# Nanobody substitutions at a surface site of ferrous iron transport protein A

The site on ferrous iron transport protein A from Methanocalculus posed a mixed chemical problem. Leucine, methionine and proline side chains, which suit nonpolar partners, lay beside arginines and a lysine, which are costly to shield from water without a polar partner. The binder was a nanobody (VHH). All structures and effects on affinity were computed, and none was measured by experiment.

Target sequence: MASCPLSLLSAGTTGKITGVHAGEGLRRRLYALGLIPEATVTVVTRDRGSIIVSVCGCRYALSRGMAMKVIIAPEVAAR

Starting nanobody: EVQLVESGGGLVQAGGSLRLSCVASGITISGDILAWYRQPPGNERDWVATILDDVTVYADSVKGRFTVSRDNAKNTLYLQMNSLEPEDTATYYCWDRDYRIWGQGTLVTVSS

Residues are numbered sequentially along each chain, not by an antibody scheme, and substituted positions always belong to the binder. Each design was made from, and compared with, the best so far, termed the working design.

## Design 1: S to E at position 30, G to D at 31, I to N at 33 and V to E at 55

These substitutions were expected to enhance affinity, and all were carried forward. In CDR1, I33 had rested against target R64, whereas N33 hydrogen-bonded to target S7. In CDR2, E55 kept the valine's contact with target M68 and added a salt bridge to target K69. D31 retained a backbone hydrogen bond to target R64, and position 30 still had no stable partner. The new polar pairs plausibly outweighed packing lost at binder T50 and V57, although no single substitution could be credited.

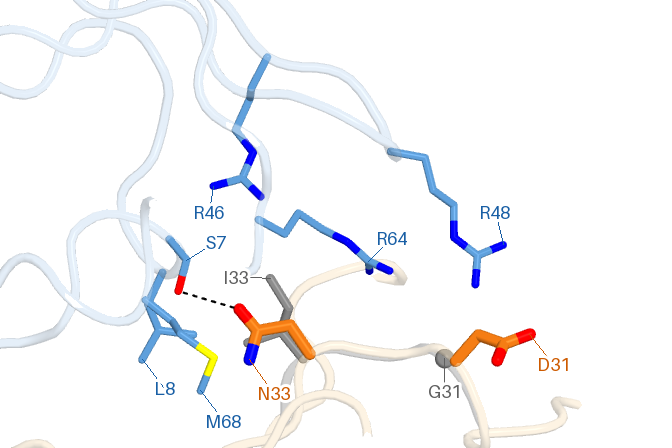
I to N at 33 and G to D at 31 near target S7, L8, R64 and M68, with old side chains gray, new ones orange and target residues blue. In every panel, a dashed line is a polar contact in that particular model; the text counts only contacts that most of the models share.

## Design 2: D to E at position 98

An enhancement of affinity was predicted, and this became the working design. Both acids formed a salt bridge from CDR3 to target R64, but glutamate also lay against target R48. Its extra methylene probably gave better reach among the arginines.

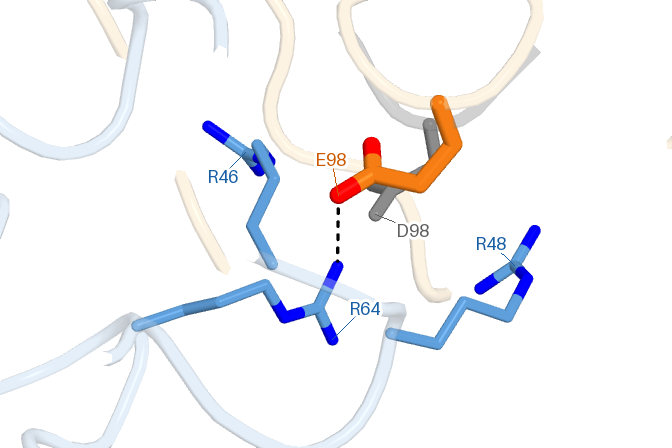
D to E at 98 beside target R46, R48 and R64.

## Design 3: T to V at position 56 and E to V at 98

The pair was expected to reduce affinity sharply and was discarded. No reliable binding mode emerged, so new contacts could not be assigned. T56 in CDR2 had only grazed target M68, making loss of the E98 salt bridge to target R64 the likelier cause.

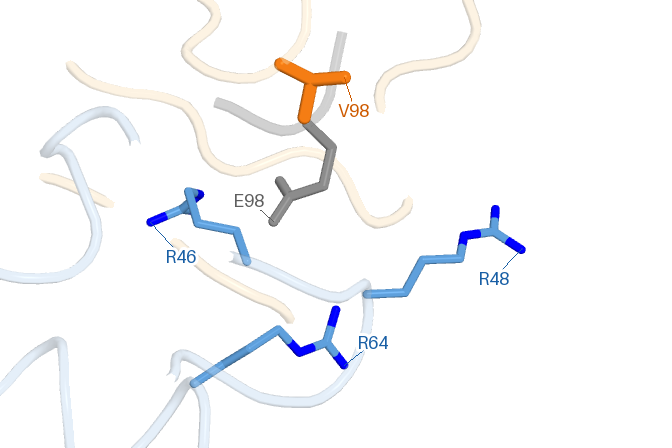
E to V at 98 with target R46, R48 and R64.

## Design 4: D to G at position 31, D to N at 32, L to S at 52 and E to T at 98

Predicted affinity fell steeply, and the nanobody could not be placed with confidence. The substitutions removed the charges that paired binder D32 with target R48 and binder E98 with target R64. They also removed the CDR2 leucine that covered target R64 and M68. Any of these losses could have contributed.

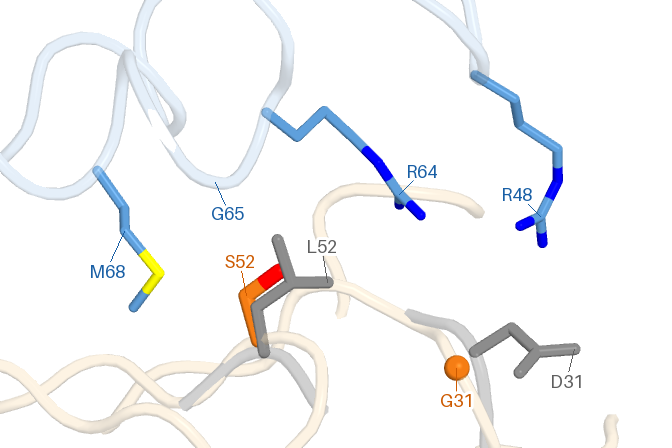
L to S at 52 and D to G at 31, laid onto the earlier design's pose, near target R48, R64, G65 and M68.

## Design 5: V to D at position 57 and R to E at 100

This combination was expected to enhance affinity and was adopted as the working design. V57 in CDR2 had touched target M68, whereas D57 hydrogen-bonded to target H21. Position 100 in CDR3 had no steady partner before or after, although reversing its charge may have suited the basic site. Binder N33, T50 and R97 also gained contacts with target L8, M68 and the L9 backbone, respectively. The two contributions were not separated.

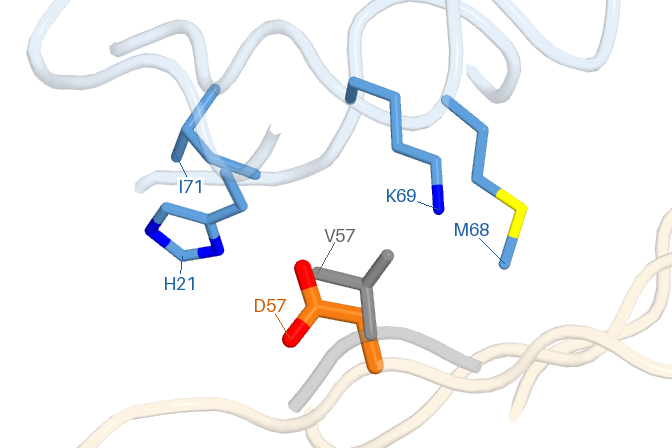
V to D at 57 near target H21, M68, K69 and I71.

## Design 6: T to V at position 50 and W to F at 95

Expected affinity was essentially unchanged, and the working design was retained. V50 extended the CDR2 threonine's contact with target M68 to P5 and L8, while F95 in CDR3, like tryptophan, only brushed target L8. Binder E100 gained a hydrogen bond to target S10. Losses elsewhere may have offset these gains, including a salt bridge that E98 made to target R46 in the working design.

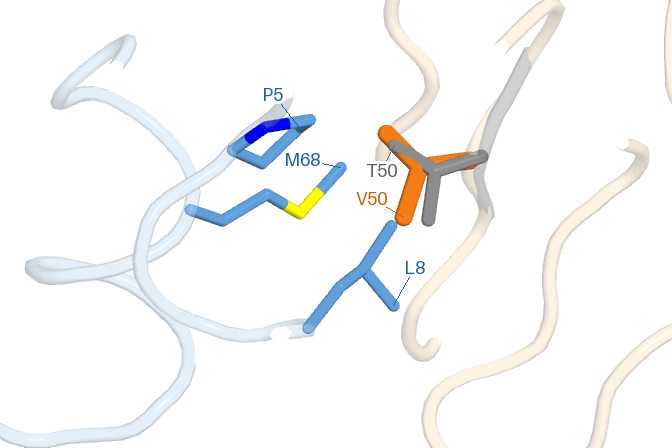
T to V at 50 beside target P5, L8 and M68.

## Design 7: N to I at position 33 and E to D at 98

These two reversions were expected to reduce affinity greatly. I33 leaned on target R64, giving up the asparagine's hydrogen bond to S7 and contact with L8. E98 had bridged target R46 and R64 and packed against R48 and R64, but D98 kept only the R64 salt bridge. The shorter acid apparently could not span the cluster.

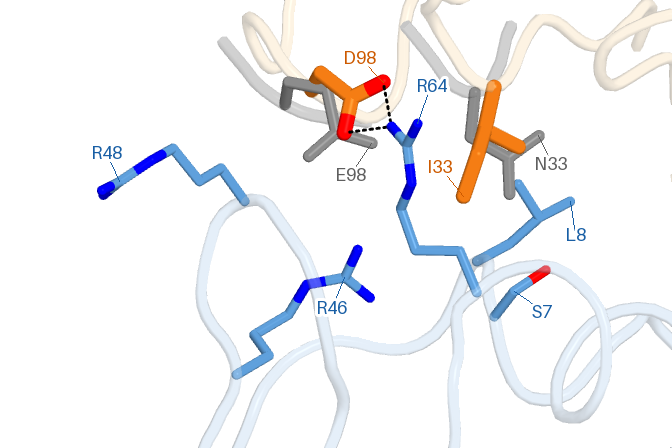
N to I at 33 and E to D at 98 with target S7, L8, R46, R48 and R64.

## Design 8: D to G at position 31 and E to D at 98

A large reduction in affinity was predicted. G31 preserved the backbone hydrogen bond to target R64, but D98 again reached only that arginine. Binder D32 also lost its salt bridge to target R48, and N33 its contact with target L8. The result agreed with the preference for glutamate in design 2, without excluding a role for the D31 side chain.

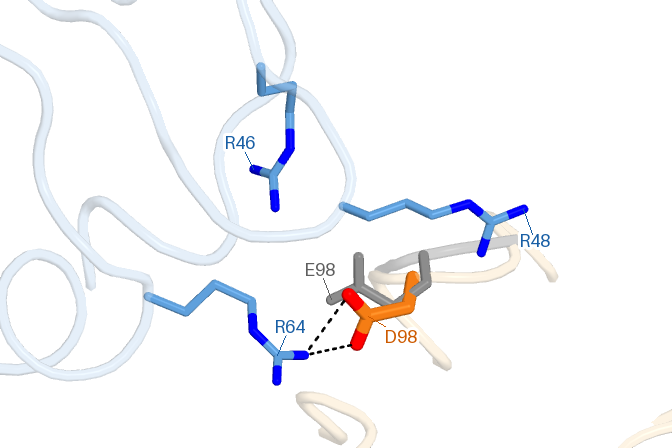
E to D at 98 among target R46, R48 and R64.

## Design 9: W to I at position 95 and Y to F at 99

These CDR3 substitutions were expected to reduce affinity substantially. I95 lost the tryptophan's marginal contact with target L8, and F99 skimmed target R48 as tyrosine had. Such small differences did not explain the result. Binder N33, R97 and E98 each lost an interaction, suggesting an indirect effect on loop positioning.

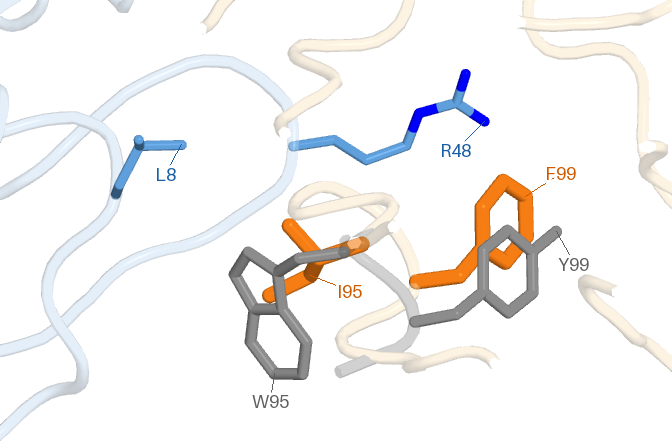
Y to F at 99 and W to I at 95 near target L8 and R48.

## Design 10: R to E at position 97

Affinity was predicted to drop markedly. R97 in CDR3 had hydrogen-bonded to target S10 and the backbone of L8 and L9, despite lying near the like charge of target R46. E97 formed a salt bridge with R46 but lost those bonds, and binder D32, N33 and T50 shed contacts too. Arginine's hydrogen-bond donors appeared to matter more than local charge matching.

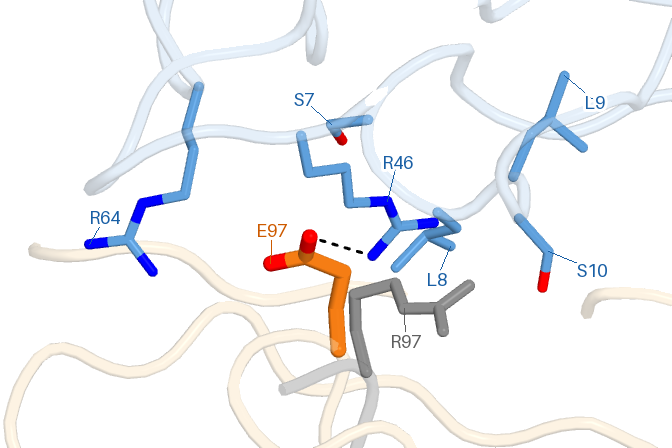
R to E at 97 with target S7, L8, L9, S10, R46 and R64.

## Design 11: I to M at position 51

No appreciable change in affinity was expected, and the substitution was not kept. Both CDR2 side chains made only glancing contact with target M68, consistent with a peripheral role.

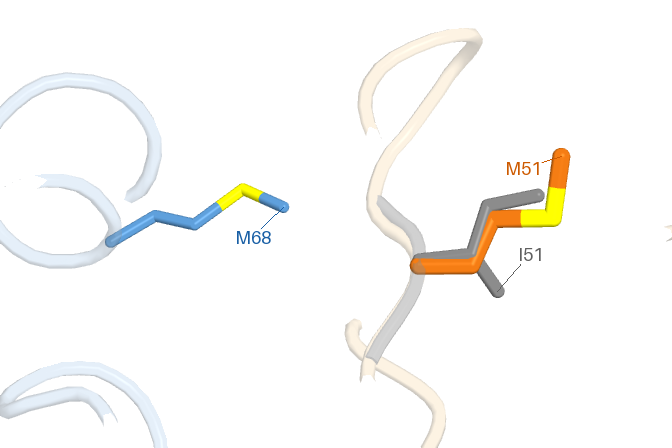
I to M at 51 beside target M68.

## Design 12: D to G at position 31, T to S at 56, D to I at 57 and Y to W at 99

This design was expected to reduce affinity. I57 exchanged the hydrogen bond to target H21 for packing against M68, and W99 lost a faint contact with target R48. Positions 31 and 56 kept their interactions, while binder W47 gained a contact and N33, T50 and E98 each lost one. Removing two acids may have been unfavorable at this basic site, but the cause was not isolated.

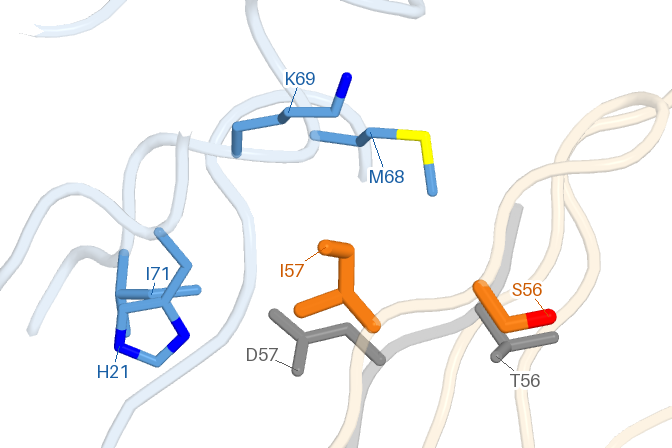
D to I at 57 and T to S at 56 near target H21, M68, K69 and I71.

## Design 13: L to G at position 52

The predicted reduction in affinity was large. Leucine had covered target R64 and M68, whereas glycine scarcely reached M68. Binder D53 gained a salt bridge to R64 and N33 came to rest against it, but these contacts seemingly could not replace the nonpolar bulk.

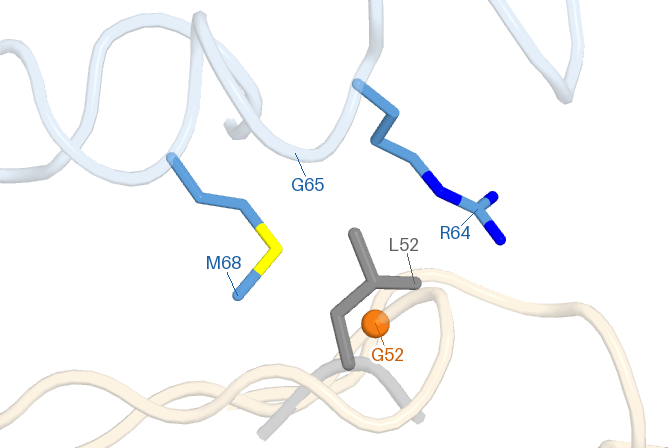
L to G at 52 with target R64, G65 and M68.

## Design 14: R to H at position 97

Histidine was expected to reduce affinity severely. It hydrogen-bonded to target R46 and the backbone of S7 and L8, but lacked arginine's bonds to L9 and S10. Binder D32 and E98 also lost their contacts with target R48. As with glutamate, arginine's reach and particular bonding pattern appeared hard to replace.

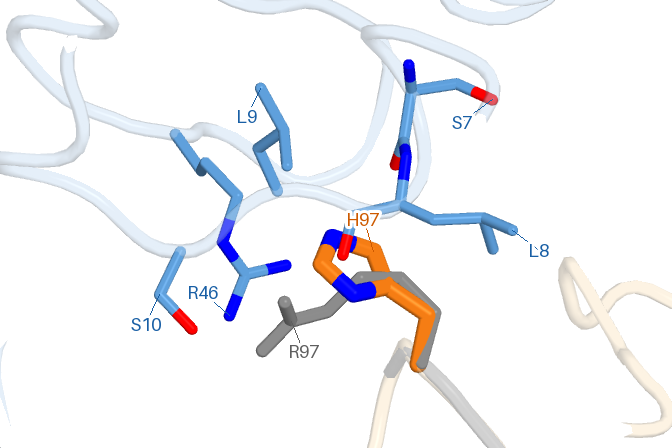
R to H at 97 beside target S7, L8, L9, S10 and R46.

## Design 15: N to D at position 33 and L to A at 52

Expected affinity was far lower, and the modelled binding mode was uncertain. Alanine lacked the leucine's bulk over target R64 and M68, echoing design 13. Aspartate replaced the amide that bonded to target S7 with a charge that may have been unwelcome near L8.

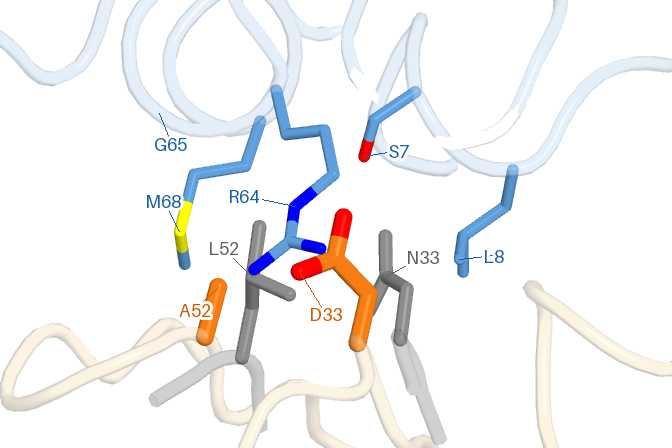
N to D at 33 and L to A at 52 near target S7, L8, R64, G65 and M68.

## Design 16: D to E at position 32, A to G at 35, D to M at 57 and E to I at 98

Together these were expected to reduce affinity heavily, and no dependable complex was obtained. They lengthened the acid paired with target R48, removed a CDR1 methyl group facing target L8, and replaced the partners of target H21 and the arginine cluster with nonpolar residues. Loss of E98 was a plausible but unproven cause.

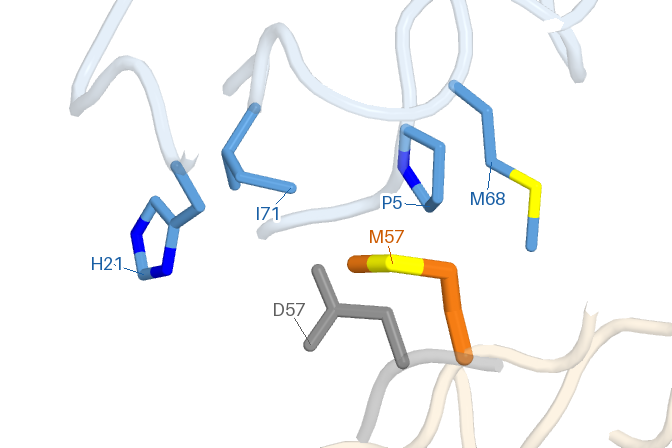
D to M at 57 with target P5, H21, M68 and I71.

## The final design and the preferences of the site

Design 5 was the best overall, with a confidently modelled interface and an expected affinity far above that of the starting nanobody. It combined the substitutions from designs 1, 2 and 5.

Final nanobody: EVQLVESGGGLVQAGGSLRLSCVASGITIEDDNLAWYRQPPGNERDWVATILDDETDYADSVKGRFTVSRDNAKNTLYLQMNSLEPEDTATYYCWDREYEIWGQGTLVTVSS

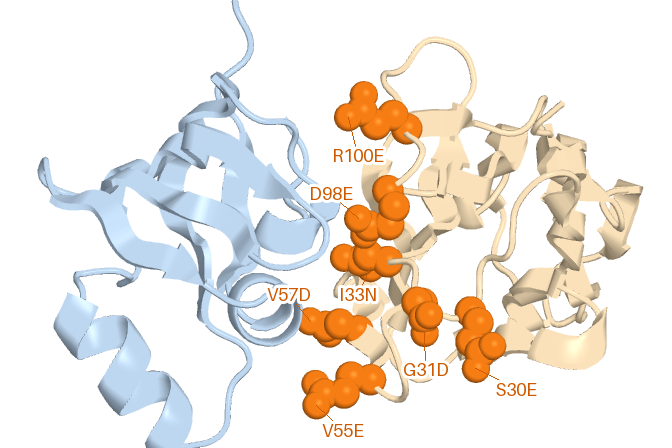
The whole final complex, with the target pale blue, the binder pale orange and side chains that differ from the start shown as orange spheres.

Single substitutions gave the clearest guidance. The predictions favored a long acid, E98, among target R46, R48 and R64; a bulky nonpolar residue, L52, over target R64 and M68; and R97 bonding to target L8, L9 and S10.

With less certainty, they favored a neutral amide at position 33 for target S7, and acids at 32, 55 and 57 for target R48, K69 and H21, respectively. Binder A35, framework W47 and T50 completed the packing against target L8, C4 and P5, and M68, respectively.

The predictions argued against shortening or neutralizing E98, shrinking L52, or trading R97 for an apparently better charge match. They also advised caution in changing W95 and Y99 together, despite their sparse contacts with the target.